User: What chemical problem does this site on a STAS/SEC14 domain-containing protein pose for a 90-residue minibinder?

The target: MIEYRNNPNNNIVEISVEGKITEADFDHVIAQLKADIEKHGKLRILEEIRSFTGIDPIALWKDVRFGFAHVNDFTHAAVVADAKWMRTFAEAVSSVLSVEVKAFEASQIEAARTWLMNI

The starting binder: SNKKLKFFNLTFDILAAYASSPEGQTEEGKKIIIETLEEAIDIAEELKDENKKGMELLIKILKAFLKAVKNGFDEEEIEKFAEELEEIKN

Co-folded model of the target and the binder:
Amino acid sequence: MIEYRNNPNNNIVEISVEGKITEADFDHVIAQLKADIEKHGKLRILEEIRSFTGIDPIALWKDVRFGFAHVNDFTHAAVVADAKWMRTFAEAVSSVLSVEVKAFEASQIEAARTWLMNI
Amino acid sequence: SNKKLKFFNLTFDILAAYASSPEGQTEEGKKIIIETLEEAIDIAEELKDENKKGMELLIKILKAFLKAVKNGFDEEEIEKFAEELEEIKN
Repeated sequence: MIEYRNNPNNNIVEISVEGKITEADFDHVIAQLKADIEKHGKLRILEEIRSFTGIDPIALWKDVRFGFAHVNDFTHAAVVADAKWMRTFAEAVSSVLSVEVKAFEASQIEAARTWLMNI
Repeated sequence: SNKKLKFFNLTFDILAAYASSPEGQTEEGKKIIIETLEEAIDIAEELKDENKKGMELLIKILKAFLKAVKNGFDEEEIEKFAEELEEIKN
């Protein structure tokens, strides 16, 4: 399941992942992302990984393709995840990208929201 | 005219989350991750003409991830991967 939240007052979107991501879940989120990109230009995004258990392989492949196609449509990304190596990975990818990435532990989701709001 | 700038600049958050997930830790899951990483590397290789320095570094990161998964992606391999990522960052 993917939950998608946007805010009519700014260009911040939030995605929360819990359980398994199906192809249909991914397609719905991508459609919403594309619509918000068209409306606002560039986005700031919060990605929260709660209790992720799996993903349909086709959705994973689409996710990689979407990221490559839309990397310039994001300026900042807050990644909320508990695994330290995932936070290190996000930071390493940030060092070669135009997107500023900051990683947060699950308990710090409000700090992640505050960081995105104060840009 | 709109710019369709395909500059490779990504958080690979979903791929990383999958690699840590129960399904991603299975042998079938690792095969899926390997195939996805190989595709991502191929795309980055194609885009070196647009951003050679950035894509070379991204490919280095993705190859380190690929190596860790091919070696079993256990705690020891994840630690080695994280150390490689810190070196690439610096």

Reply: The binder has to cover a broad, largely hydrophobic surface of helices, strands and loops while accommodating the charged and polar groups scattered through it. All the structures and binding effects described here are computed predictions rather than measurements. Each candidate is built from, and compared with, the best design so far, called the incumbent.

User: How does the starting binder fare with F7M, L10F, I32L and G54N?

Reply: This candidate ranks higher and becomes the incumbent. Binder Met7 lies against target Phe68 and Leu97, whereas Phe7 met Val71. Binder Phe10 reaches target Glu47, Leu32 adds target Leu60, and Asn54 hydrogen-bonds to the backbone of target Val96. Any of these could contribute.

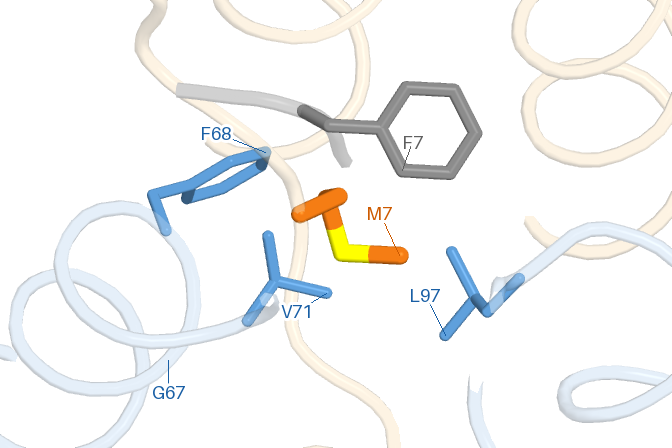
F7M beside target Phe68, Val71 and Leu97, with the old side chain gray, the new one orange and target residues blue. Dashes in these pictures mark polar contacts in a single prediction; the text follows the consensus of the predictions, so the two can differ.

User: What about D13G, S20E, L32R and I61M?

Reply: It ranks lower. Binder Met61 keeps target Val93 and Val96 but loses Phe89 and Ala92, which the branched isoleucine also covered. Binder Gly13 gives up target Val79, and Arg32 puts a charge against target Pro57 and Leu60. Poorer hydrophobic packing is a plausible cause.

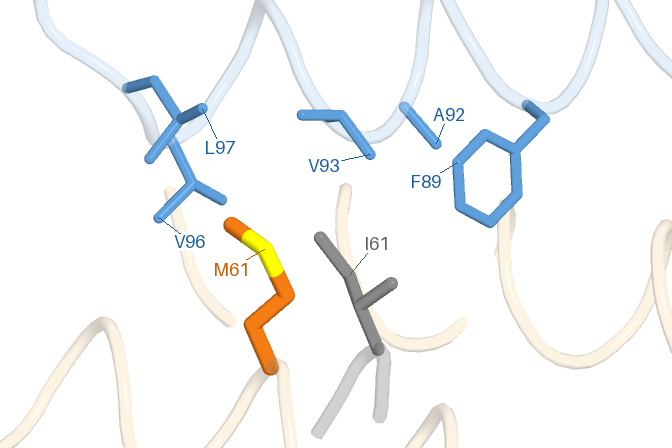
I61M with target Phe89, Ala92, Val93 and Val96.

User: And D13T, T36V, D74S and A82G?

Reply: The ranking is about the same, so the incumbent stays. Binder Thr13 replaces a like-charge approach to target Glu47 with a hydrogen bond, and Val36 adds target Trp61 and Val64. Binder positions 74 and 82 make little or no contact. These favorable-looking changes don't explain the tie.

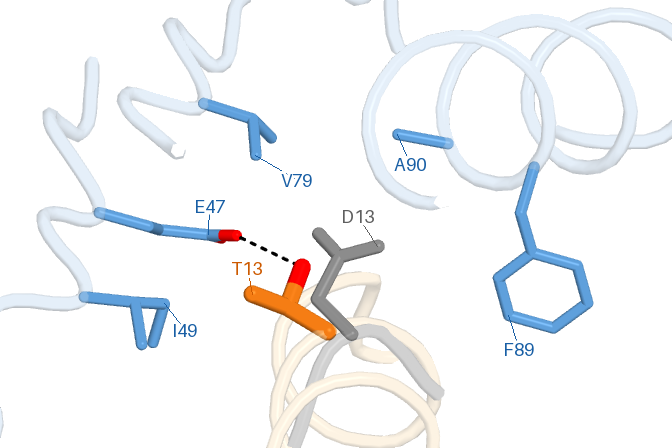
D13T with target Glu47, Ile49 and Val79.

User: What happens with F8V, A40F and F65Y?

Reply: The candidate ranks far lower. Binder position 8 loses its backbone hydrogen bond with target Gly67, and the bulky Phe40 presses on target Val64. Binder Tyr65 brings a hydroxyl toward target Trp85 and Phe89, where it may be costly to bury.

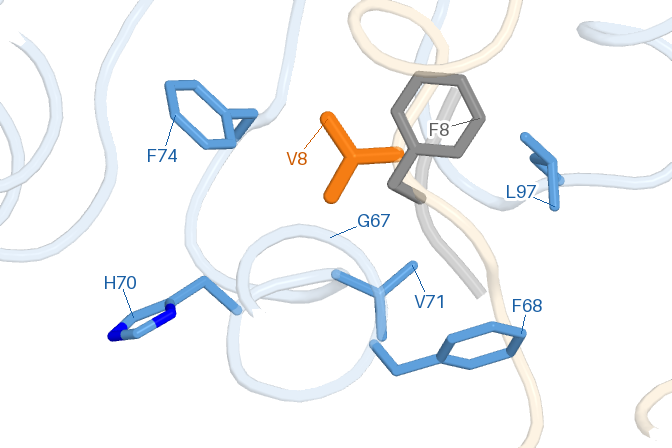
F8V with target Gly67, Val71 and Phe74.

User: How do K6Y, S21N, F65I and E86D do?

Reply: They rank far lower, and no reliable binding arrangement emerges. In the incumbent, binder Lys6 shares a backbone hydrogen bond with target Phe68, Ser21 meets target Phe52 and Thr53, Phe65 meets target Phe89, and Glu86 meets target Thr88. What becomes of those contacts is unknown.

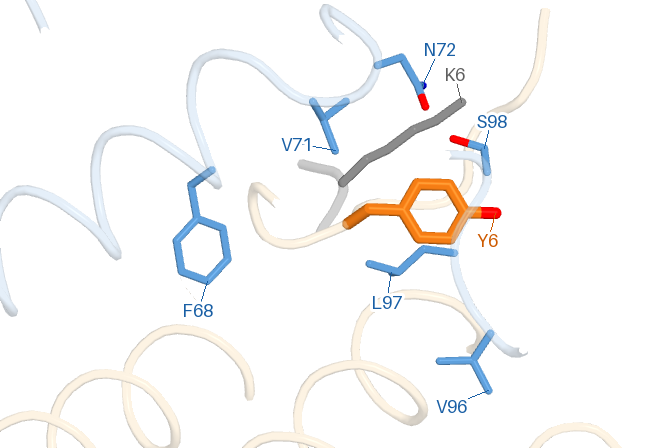
K6Y with target Phe68, Val71 and Asn72.

User: Suppose the substitutions are F8N, T36V, I78Q and K89L.

Reply: That set ranks higher, and all four carry forward. Binder Val36 extends from target Leu60 to Trp61 and Val64, a nonpolar patch suited to a methyl in place of threonine's hydroxyl. Binder Gln78 adds a hydrogen bond to target Trp85, and Asn8 shifts from target Gly67 to Phe74. Binder Leu89 keeps target Ala92 but gives up the salt bridge to Glu91. The gain belongs to the group.

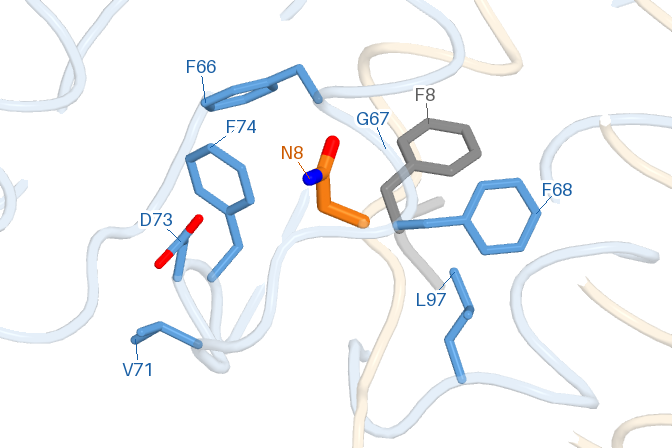
F8N with target Phe66, Gly67 and Phe74.

User: What do I14L, E39Y, L57I and D74S do?

Reply: They leave the ranking essentially unchanged and are not kept. Binder Leu14 adds target Val17, Phe26, Phe52 and Ile55, while binder Tyr39 trades a salt bridge with target Arg65 for packing. More contact need not mean stronger predicted binding.

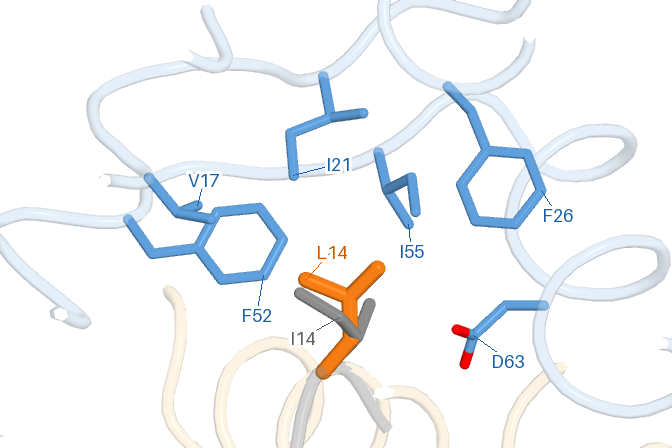
I14L with target Val17, Ile21, Phe26 and Phe52.

User: And M7Y, N8M, L57I and F65V?

Reply: This one ranks lower. Binder Tyr7 and Met8 both gain backbone hydrogen bonds with target Gly67, and Ile57 stays on target Val96. Binder Val65 still touches target Phe89, though perhaps less fully than a ring does. The contacts show no clear cause.

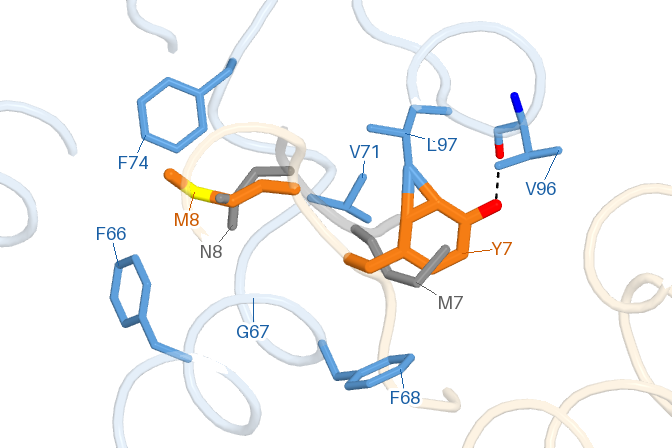
M7Y and N8M with target Phe66, Gly67, Phe68 and Leu97.

User: How about F10R, E23D, F65Y and L85A?

Reply: It ranks far lower, despite a new salt bridge from binder Arg10 to target Glu47. The shorter binder Asp23 loses both the salt bridge to target Lys20 and the backbone hydrogen bond with Thr53. Binder Ala85 no longer reaches target Thr88 or Phe89, and Tyr65 again sets a hydroxyl near aromatic rings. These costs may outweigh the new charge pair.

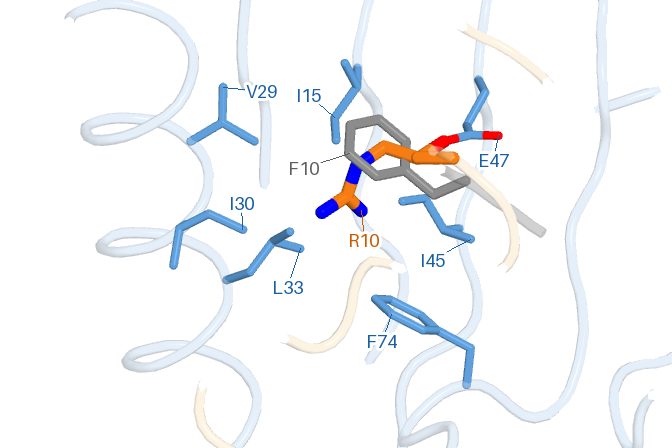
F10R with target Ile15, Ile45 and Glu47.

User: Where do M7H, L15V, E23Q and Q78L land?

Reply: They rank far lower than the incumbent. Binder His7 loses target Gly67 and Phe68, and the shorter Val15 only grazes target Leu60. Neutral Gln23 cannot form the salt bridge to target Lys20, nor can the Leu78 side chain hydrogen-bond to target Trp85. Each substitution removes something, so the cause may be shared.

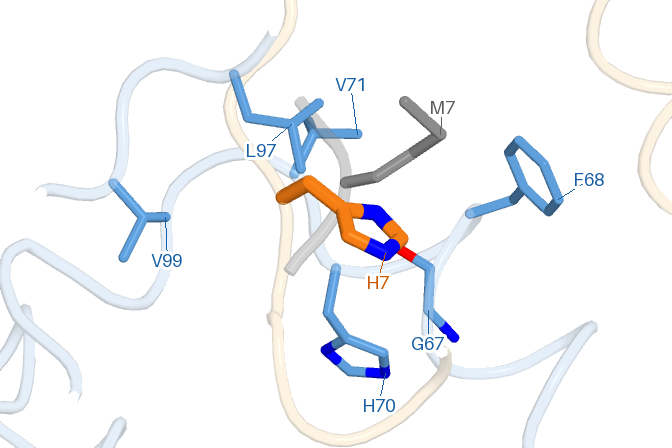
M7H with target Gly67, Phe68 and Leu97.

User: What about N9I, I14L and A82G?

Reply: The candidate ranks level with the incumbent, which stays. Binder Ile9 exchanges a hydrogen bond to the backbone of target Ala90 for nonpolar packing. Binder Leu14 again reaches more of the target, while Gly82 loosens its contact with target Trp85. Gains and losses may cancel.

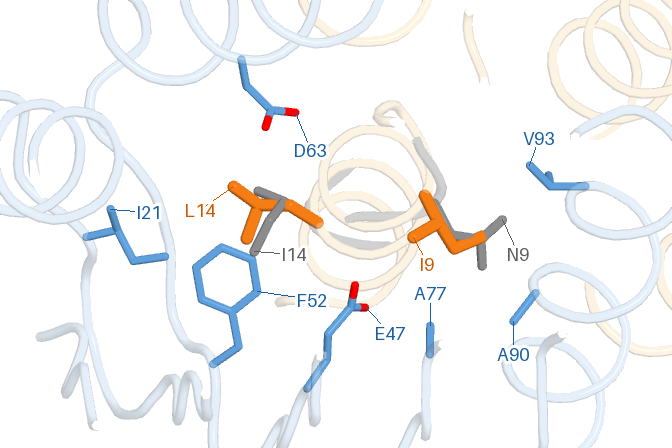
N9I and I14L with target Ile21, Phe52, Ala90 and Val93.

User: And F12H, A17I, F65P and L89S?

Reply: Together they rank far lower. Binder His12 loses target Phe68 and puts a more polar ring against Phe89 and Val93. Binder Ile17 adds target Ile49 and Met86, and Ser89 keeps target Ala92. Binder Pro65 still meets target Phe89, but proline lacks a backbone NH and may disrupt the binder's third helix.

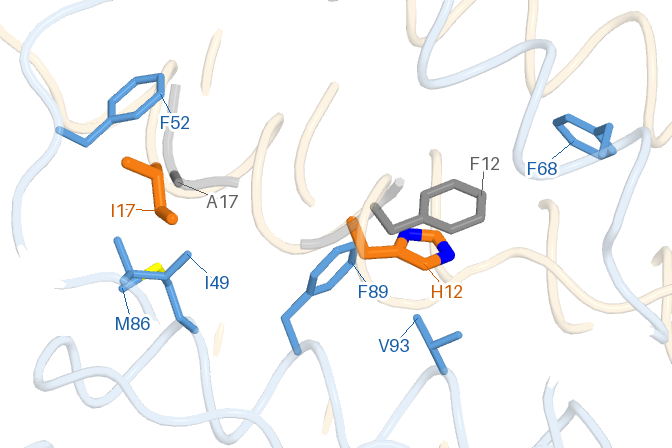
A17I and F12H with target Ile49, Phe52, Phe68 and Phe89.

User: What comes of N8F, N9I, L32D and A40L?

Reply: The ranking holds roughly steady, and none is adopted. Binder Phe8 spreads over target Ile45, Phe66, Gly67 and Phe74, and Ile9 adds target Val93. That may offset binder Asp32 losing target Leu60 and Trp61, and Leu40 losing target Phe68.

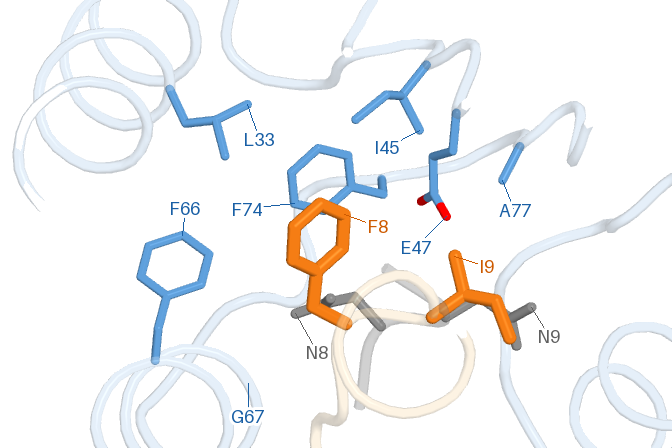
N9I and N8F with target Ile45, Phe66, Gly67 and Phe74.

User: What if the set is M7F, N8F, N9I and L32D?

Reply: Then it ranks far lower. Binder Phe7 lacks methionine's contact with target Gly67, Phe8 leaves target Phe74 for Gly67 and Val71, and Phe12 loses target Phe68. A rigid ring at position 7 may displace its neighbors. However, this candidate also lacks the previous one's A40L, so M7F is not isolated.

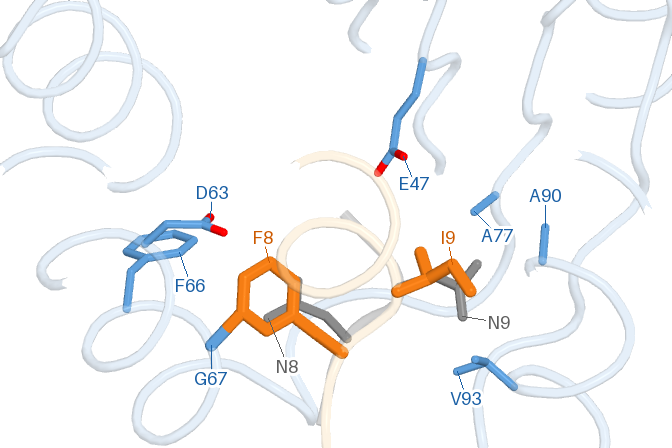
N9I and N8F with target Gly67, Ala90 and Val93.

User: How do L32W, A40Y, F65M and F81L compare?

Reply: They rank far lower. Binder Trp32 meets the same target residues as leucine, and position 40 moves from target Phe68 to Val64. Binder Met65 touches target Trp85 and Phe89, but Leu81 loses Phe89. Removing two rings from this aromatic cluster may be costly.

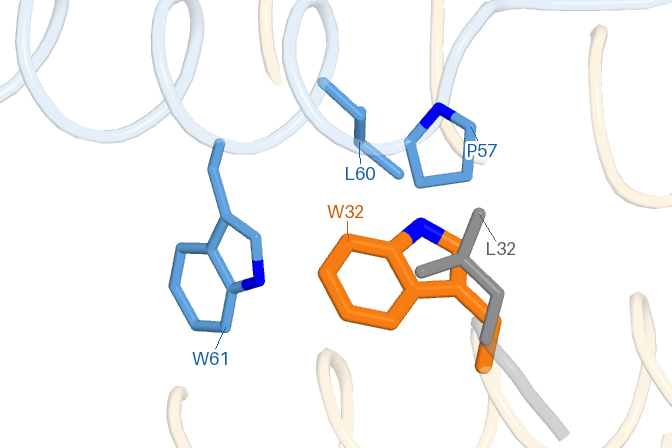
L32W with target Pro57, Leu60 and Trp61.

User: And N9V, F12V, A16L and L57F?

Reply: This set also ranks far lower. Binder Val12 keeps target Phe89 but loses Phe68 and Val93, and binder Val9 loses the hydrogen bond to target Ala90. Added bulk elsewhere apparently fails to compensate: binder Leu16 gains target Met86, while Phe57 just stays on target Val96.

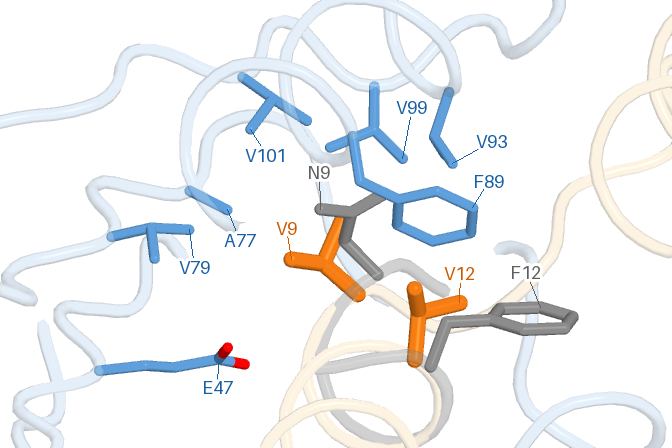
N9V and F12V with target Ala77, Phe89, Val93 and Val101.

User: What about S21N, L32F, E39I and N54A?

Reply: A far lower rank results. Binder Asn21 loses serine's hydrogen bond to the backbone of target Thr53, suggesting that a small side chain fits best there. Binder Phe32 leaves target Pro57 and Trp61, Ile39 gives up the salt bridge to target Arg65, and Ala54 hardly reaches target Val96.

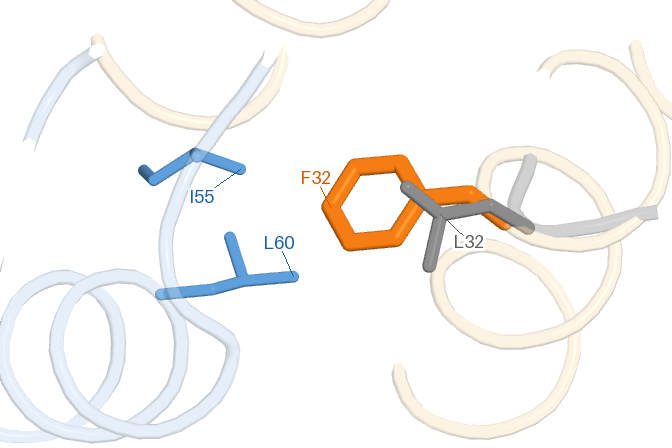
L32F with target Ile55 and Leu60.

User: How does a candidate with M7L, F73V, L85M and E86D fare?

Reply: It ranks far lower, conservative as the substitutions look. Binder Leu7 and Asp86 make no lasting contact with the target, and Met85 loses target Phe89, although Val73 keeps target Trp85. Side-chain shape seems to matter beyond hydrophobicity alone.

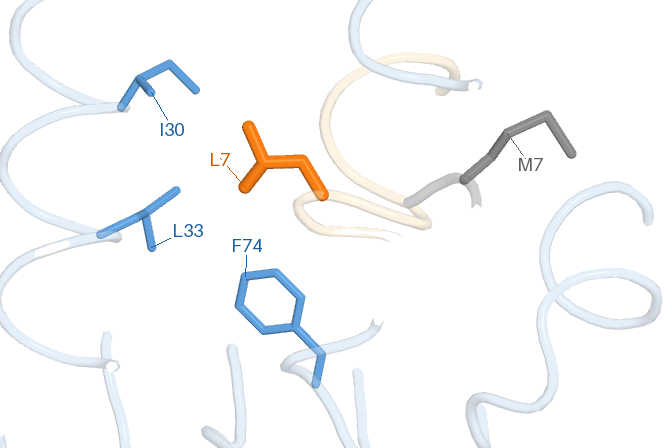
M7L with target Ile30, Leu33 and Phe74.

User: And D13T, A40L and A82G?

Reply: This candidate ranks higher and becomes the incumbent. Binder Thr13 hydrogen-bonds to target Glu47 and rests on Ile49, where aspartate put two negative charges close together. Binder Leu40 and Gly82 only brush the target. Relief of repulsion is the most visible explanation, but D13T and A82G also appear in a tie on an earlier incumbent, so any benefit seems to depend on context.

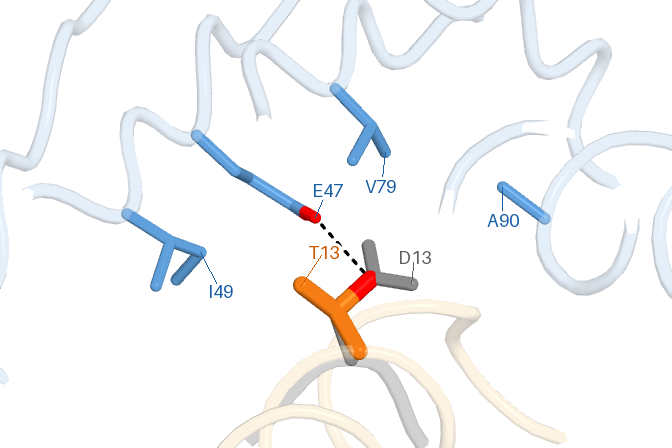
D13T with target Glu47, Ile49, Val79 and Ala90.

User: Which design is best overall?

Reply: This last incumbent, which ranks far higher than the start and has a confidently predicted interface. It carries F7M, F8N, L10F, D13T, I32L, T36V, A40L, G54N, I78Q, A82G and K89L.

Its sequence: SNKKLKMNNFTFTILAAYASSPEGQTEEGKKLIIEVLEELIDIAEELKDENKKNMELLIKILKAFLKAVKNGFDEEEQEKFGEELEEILN

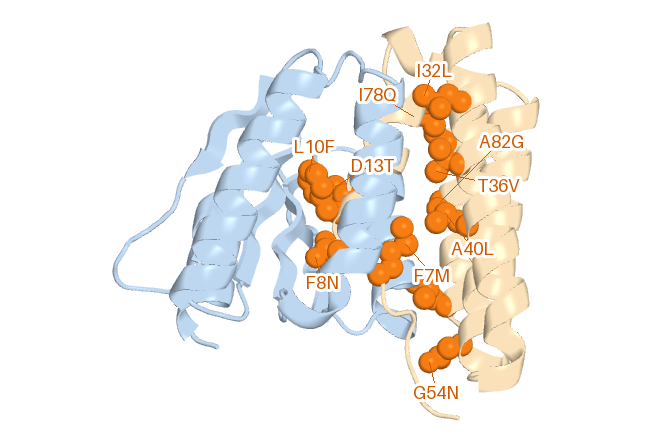
The whole final complex, with the target pale blue, the binder pale orange and side chains that differ from the start as orange spheres.

User: So what does this target want from a binder?

Reply: The predictions favor well-fitted hydrophobic packing with a few matched polar groups, though every substitution comes in a set, so single-position preferences are inferences. Around target Trp85 and Phe89, they favor aromatic binder Phe12, Phe65 and Phe81, supported by Leu85 and a hydrogen bond from Gln78. Target Leu60 and Trp61 suit the aliphatic binder Leu32 and Val36, and target Gly67 and Phe68 suit the flexible binder Met7.

Among polar contacts, they favor neutral hydrogen-bonding partners for target Glu47, as binder Asn9 and Thr13 are. They also favor a small binder Ser21 against the backbone of target Thr53, and a binder Glu23 long enough to pair with target Lys20.

The changes to avoid are replacing binder Phe65 or Met7, since every candidate that does so ranks lower, along with thinning the packing on target Phe89 and shortening or neutralizing binder Glu23. Extra contacts alone do not reliably improve predicted binding.